Nanobody design against the archaeal signal recognition particle 19 kDa protein

The binder covers a patch of the archaeal signal recognition particle 19 kDa protein where a central helix and the loop after it lie beside a helix near the C-terminus. It is a nanobody and reaches this surface mainly through its CDR3 loop. All structures and binding outcomes here are computational estimates, and none has been measured.

Target sequence: MKKRIGKIIYPIYLDSKVSRSRGRRVPISLAAPNLRLDELINALAALDLKYNVEANSSHPASVYHSKGRVIVEYPGKKNELLKLIAKKVRELRAKRGKGS

Starting nanobody: QVQLVESGGGSVQAGGSLRLSCAASGNASSLKVVGWFRQAPGKEREGVAALRTSDGRTYYADSVKGRFTVSLDNAKNTVYLQMNSLKPEDTALYYCAANDFLLRHQVLNPLPYYYWGQGTQVTVSA

Residues are numbered sequentially along each chain, not by an antibody scheme. Every mutation is in the binder's CDR3 and is made on the working design, the best one so far.

Trial 1. Benchmarked against the starting design, the D100L and Y115L variant ranks far lower for predicted binding. Binder Asp100 forms salt bridges with target Lys95 and Arg96 and a backbone hydrogen bond to Lys95, while binder Tyr115 only grazes Arg96. The variant cannot be placed reliably on the target. Losing an acid beside two basic residues is a plausible cause, though the mutations are not separated.

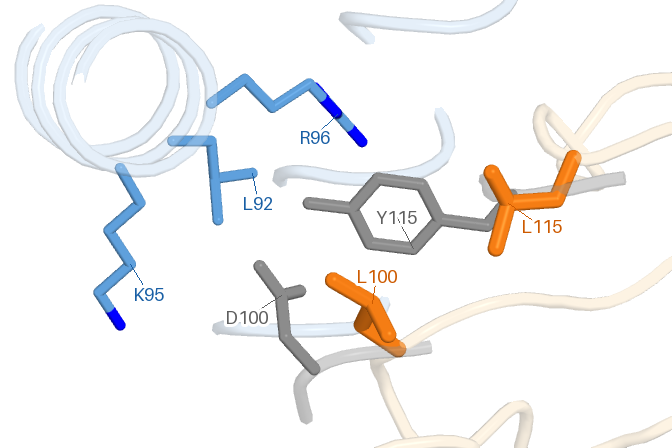
D100L and Y115L near target Leu92, Lys95 and Arg96, with old side chains gray, new ones orange and target residues blue. In every panel, a dashed line is a polar contact in that particular model; the discussion ignores those that don't recur across predictions.

Trial 2. After D100Y and Y114H, predicted affinity is far lower. The pair removes the same acid and shrinks binder Tyr114, which rests against target Asn42 and Arg96. No dependable binding mode emerges, and either mutation could have disturbed the contact with Arg96.

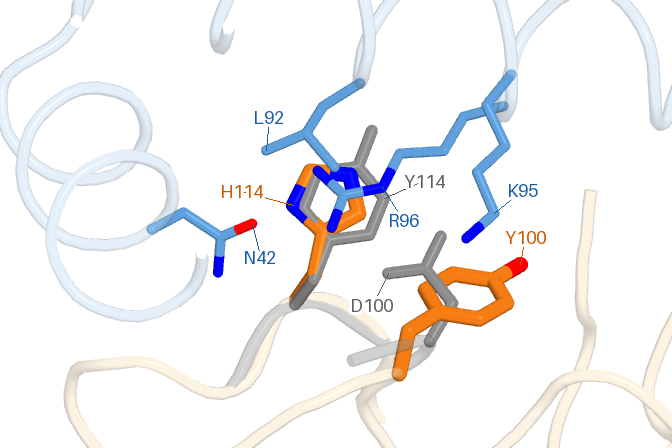
D100Y and Y114H overlaid on the earlier pose, near target Asn42, Lys95 and Arg96.

Trial 3. Following L102P and R104H, the complex shows improved predicted binding, and both are carried forward. Binder His104 still lies against target Asp48 but lacks the arginine's salt bridge. Binder Pro102, like the leucine, only brushes target Ala45. These contacts do not explain the gain, although proline may stiffen the loop in a useful shape.

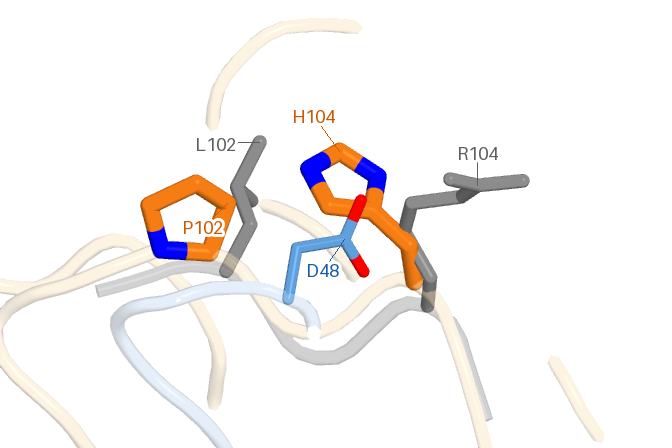
R104H and L102P, with target Asp48.

Trial 4. The F101M and Y113T pair is predicted to hurt binding badly. Binder Phe101 covers Asn42, Ala45 and Ala46 on the target helix, while binder Tyr113 has only a marginal contact with Asn42. The variant's position is uncertain. Flexible methionine may fit this surface poorly, or the tyrosine may help support the loop.

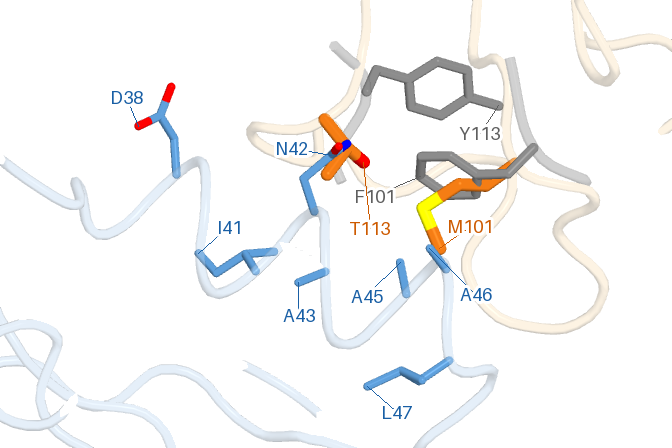
F101M and Y113T overlaid on the earlier pose, near target Asn42, Ala45 and Ala46.

Trial 5. Relative to the working design, D100Q with L103W is expected to bind far worse. Neutral glutamine cannot keep binder Asp100's salt bridge to target Arg96, and tryptophan adds bulk where binder Leu103 just skims target Ala45. No convincing complex is modelled, so lost charge and crowding both remain possible causes.

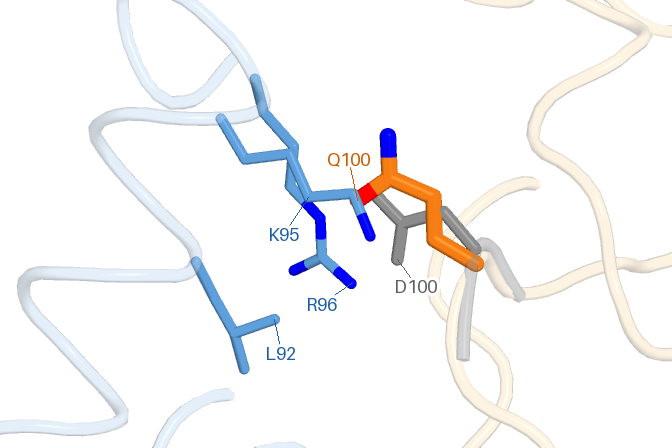
D100Q overlaid on the earlier pose, near target Leu92, Lys95 and Arg96.

Trial 6. Against the working design, the N99Y variant ranks far lower for predicted binding. Binder Asn99 is only in light contact with target Asn42, yet this single mutation leaves the nanobody without a reliable placement. The site probably has no room for an aromatic ring, so a residue with little contact is not necessarily free to change.

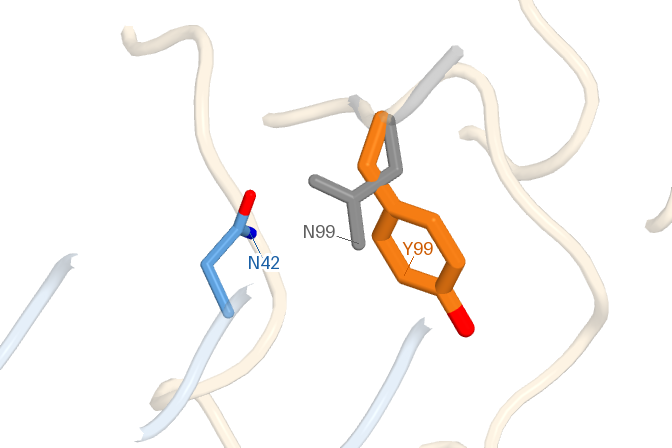
N99Y overlaid on the earlier pose, beside target Asn42.

Trial 7. After F101I and Y115F, predicted affinity is higher, and both join the working design. Binder Ile101 keeps the contacts with target Asn42, Ala45 and Ala46 and adds Leu92, while Phe115 has no consistent partner. Elsewhere, binder Asn99 gains hydrogen bonds to target Asn42 and Arg96, and binder His105 a backbone hydrogen bond to target Tyr51. Binder Asp100 releases target Lys95, and binder His104 eases away from target Asp48. The compact, branched isoleucine may let the loop settle better, but neither mutation is tested alone.

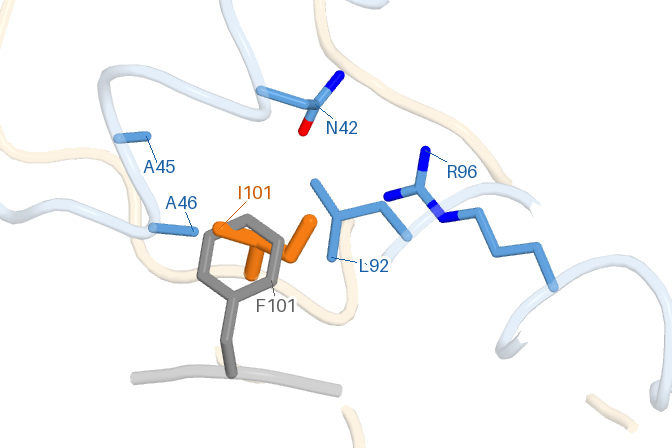
F101I among target Asn42, Ala45, Ala46, Leu92 and Arg96.

Trial 8. Following L111K, predicted binding is severely impaired. Binder Leu111 sits against target Leu37 and Ile41, and with lysine there the complex cannot be modelled with confidence. Pressing a charge onto these nonpolar side chains probably costs hydration with nothing gained in return.

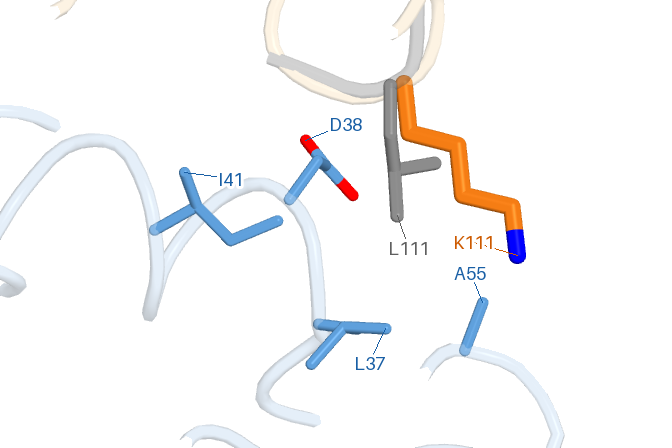
L111K overlaid on the earlier pose, near target Leu37, Asp38 and Ile41.

Trial 9. The Q106Y and P112V pair is expected to hurt binding greatly. Binder Gln106 lies along the target strand, hydrogen bonding to Asn52 and the backbone of Val53. Tyrosine keeps the first bond and adds contact with target Tyr51, but loses the second. Binder Val112 still meets target Ile41, without the proline's backbone hydrogen bond to Asn42, and binder Leu111 slips off Ile41. The extra aromatic contact apparently cannot offset these losses.

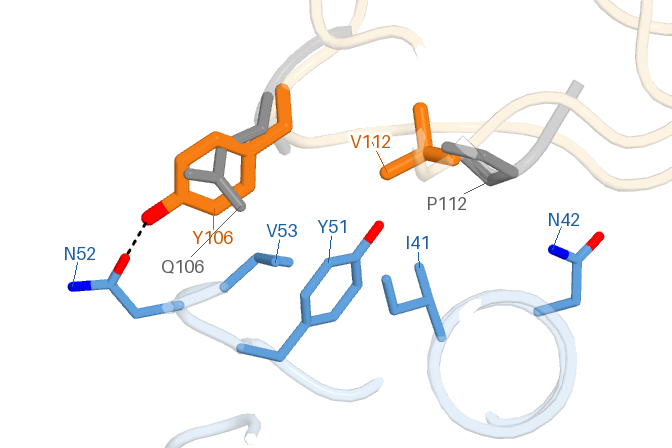
Q106Y and P112V near target Ile41, Asn42, Tyr51, Asn52 and Val53.

Trial 10. Relative to the working design, D100E with L103I is predicted to bind far worse. Binder Glu100 preserves the salt bridge to target Arg96. Binder Ile103 still grazes target Tyr51 and loses only a faint contact with Ala45. So small a difference does not account for the drop, which may come from the longer acid or the branched isoleucine straining the loop.

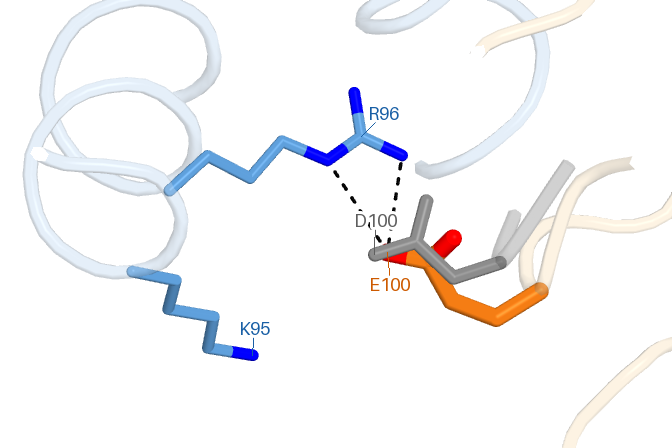
D100E beside target Lys95 and Arg96.

Trial 11. Benchmarked against the working design, the H105Y variant ranks higher for predicted binding and is kept. Binder Tyr105 lies against target Lys50 and Tyr51 as the histidine does, although the backbone hydrogen bond to Tyr51 disappears. The larger ring may cover the lysine's aliphatic stem and the neighbouring tyrosine more fully.

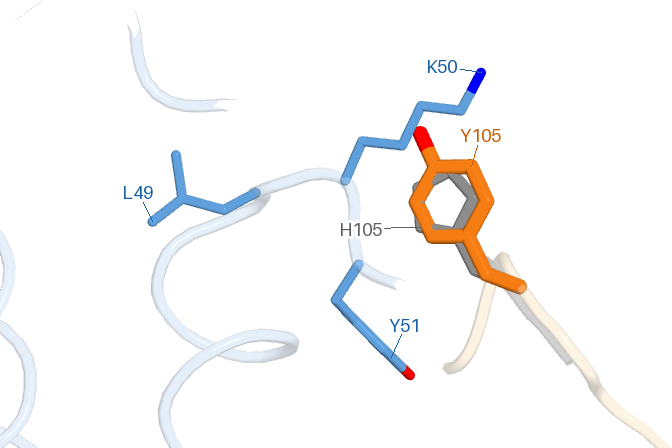
H105Y beside target Leu49, Lys50 and Tyr51.

Trial 12. After P112V and Y114L, predicted affinity is much lower. Binder Val112 again keeps target Ile41 and loses the backbone hydrogen bond to Asn42, while binder Leu114 maintains contact with target Arg96. Binder Tyr105 picks up target Leu49, but binder Leu111 leaves both Leu37 and Ile41. The echo of trial 9 suggests that proline helps position the neighbouring leucine.

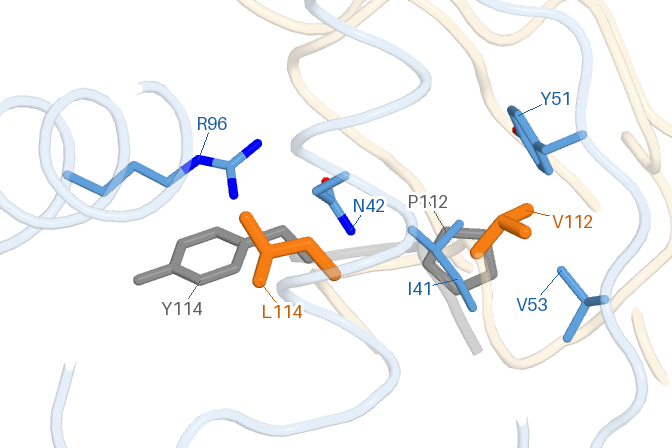
P112V and Y114L near target Ile41, Asn42 and Arg96.

Trial 13. Following H104R and N109L, the modelled complex shows improved binding, and both are carried forward. Binder Arg104 restores the salt bridge to target Asp48, which the histidine now scarcely reaches. Binder Leu109 turns the asparagine's glancing contact with target Val53 into nonpolar packing. Both are chemically good matches, and their shares of the gain are unknown.

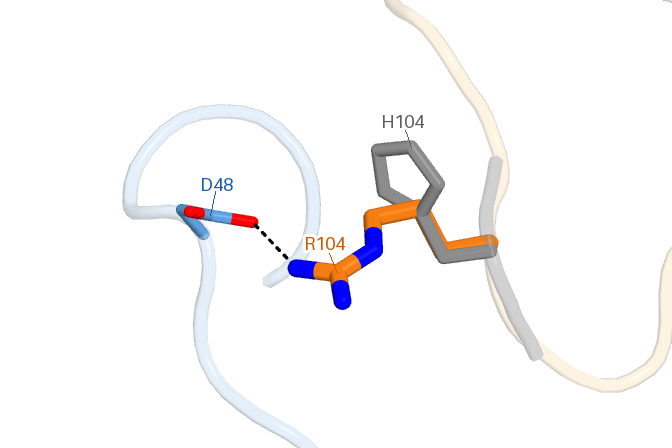
H104R beside target Asp48.

Trial 14. The L103V mutation is predicted to hurt binding. The shorter binder side chain loses its light contact with target Ala45 and still skims Tyr51. Binding is expected to suffer even though binder Asp100 regains a salt bridge to target Lys95 and binder Tyr105 gains a backbone hydrogen bond to Tyr51. The contacts offer little explanation, but with trial 10 the result hints that branching close to the backbone suits this position poorly.

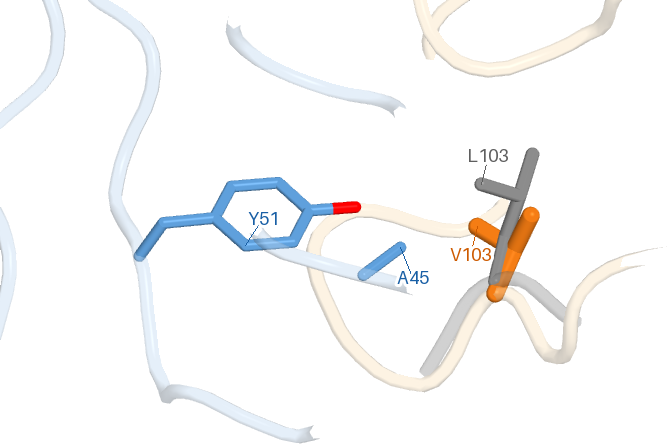
L103V near target Ala45 and Tyr51.

Trial 15. Relative to the working design, Q106V with L111N is predicted to bind worse. Binder Val106 cannot make the glutamine's hydrogen bonds to target Asn52 and Val53, and sits only loosely on the strand. Polar Asn111 on the binder keeps just a trace of the leucine's contact with target Leu37, Asp38 and Ile41. A backbone hydrogen bond from binder Tyr105 to target Tyr51 appears, but seemingly does not compensate.

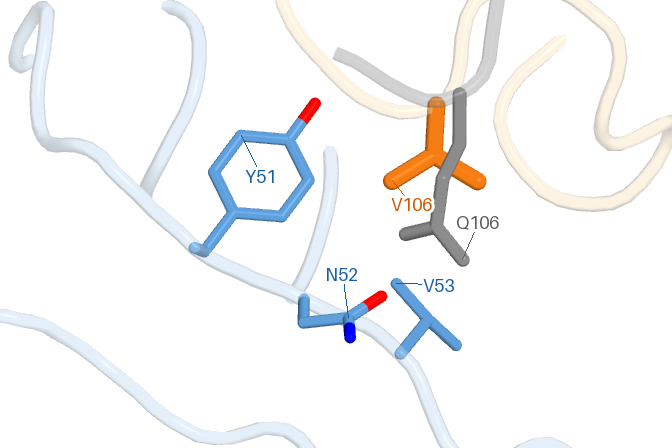
Q106V beside target Tyr51, Asn52 and Val53.

Trial 16. Against the working design, the I101D and Q106F variant ranks far lower for predicted binding and has no trustworthy placement. Aspartate brings a charge to where binder Ile101 covers target Ala45, Ala46 and Leu92. Phenylalanine has no polar group to replace binder Gln106's hydrogen bonds to the target strand. Either mismatch could be enough.

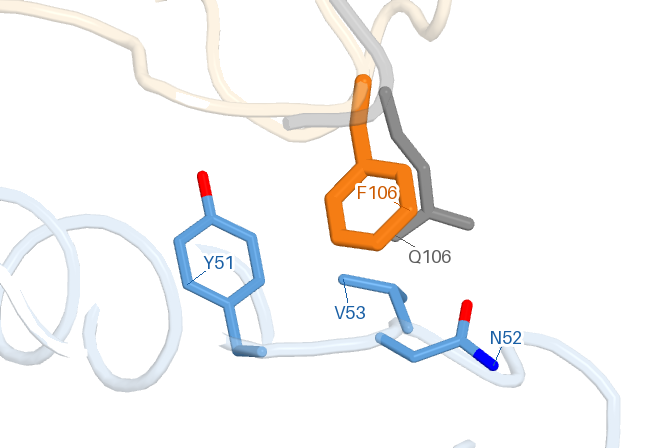
Q106F overlaid on the earlier pose, near target Tyr51, Asn52 and Val53.

Trial 17. After Q106Y and P112H, predicted affinity is far lower. Binder Tyr106 again bonds to target Asn52 but misses the Val53 backbone. Binder His112 keeps target Ile41 and trades the backbone hydrogen bond to Asn42 for contact and a hydrogen bond with Tyr51. Both new rings now meet target Tyr51 while binder Tyr105 loses it, which suggests crowding.

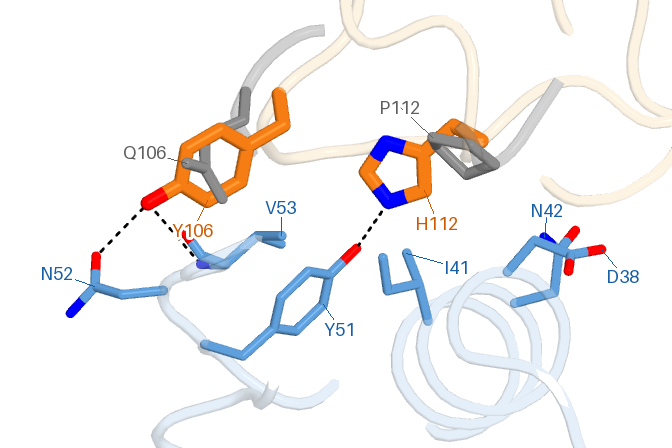
Q106Y and P112H near target Ile41, Asn42, Tyr51, Asn52 and Val53.

The best design overall comes from trial 13. It carries F101I, L102P, H105Y, N109L and Y115F, with position 104 back to arginine. It is predicted to bind far better than the start, and its interface is modelled with confidence.

Final nanobody: QVQLVESGGGSVQAGGSLRLSCAASGNASSLKVVGWFRQAPGKEREGVAALRTSDGRTYYADSVKGRFTVSLDNAKNTVYLQMNSLKPEDTALYYCAANDIPLRYQVLLPLPYYFWGQGTQVTVSA

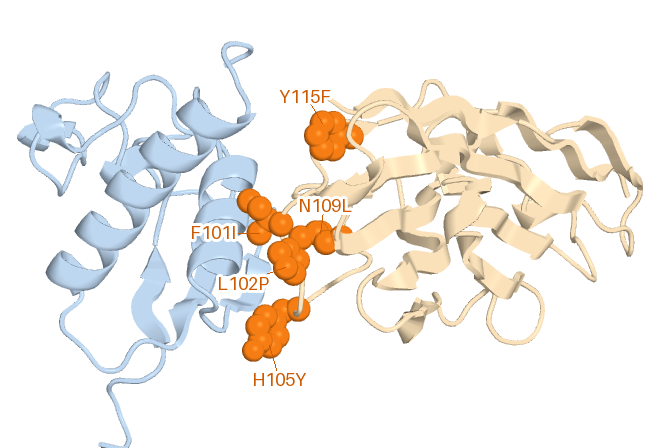
The final complex, with the target pale blue, the binder pale orange and side chains that differ from the start as orange spheres.

The predictions favor a CDR3 that covers this target's nonpolar patches with aliphatic side chains. Binder Ile101 lies over target Ala45, Ala46 and Leu92, Leu111 over Leu37 and Ile41, and Leu109 over Val53. Binder Pro112 also meets target Ile41, and its backbone bonds to Asn42. Tyrosines suit binder position 105, against target Lys50 and Tyr51, and position 114, against Arg96.

Around these, the predictions favor polar partners of the right length. Binder Asn99 bonds to target Asn42 and Arg96, and Gln106 to Asn52 and the Val53 backbone. Binder Asp100 pairs with target Arg96, and Arg104 with Asp48, though histidine is tolerated at 104.

The clearest things to avoid, from single mutations, are tyrosine at binder position 99, lysine at 111 and valine at 103. Every variant that replaces Asp100, Gln106, Pro112 or Tyr114, or puts a charge at 101, is also predicted to bind worse, though each carries a second mutation that may share the blame.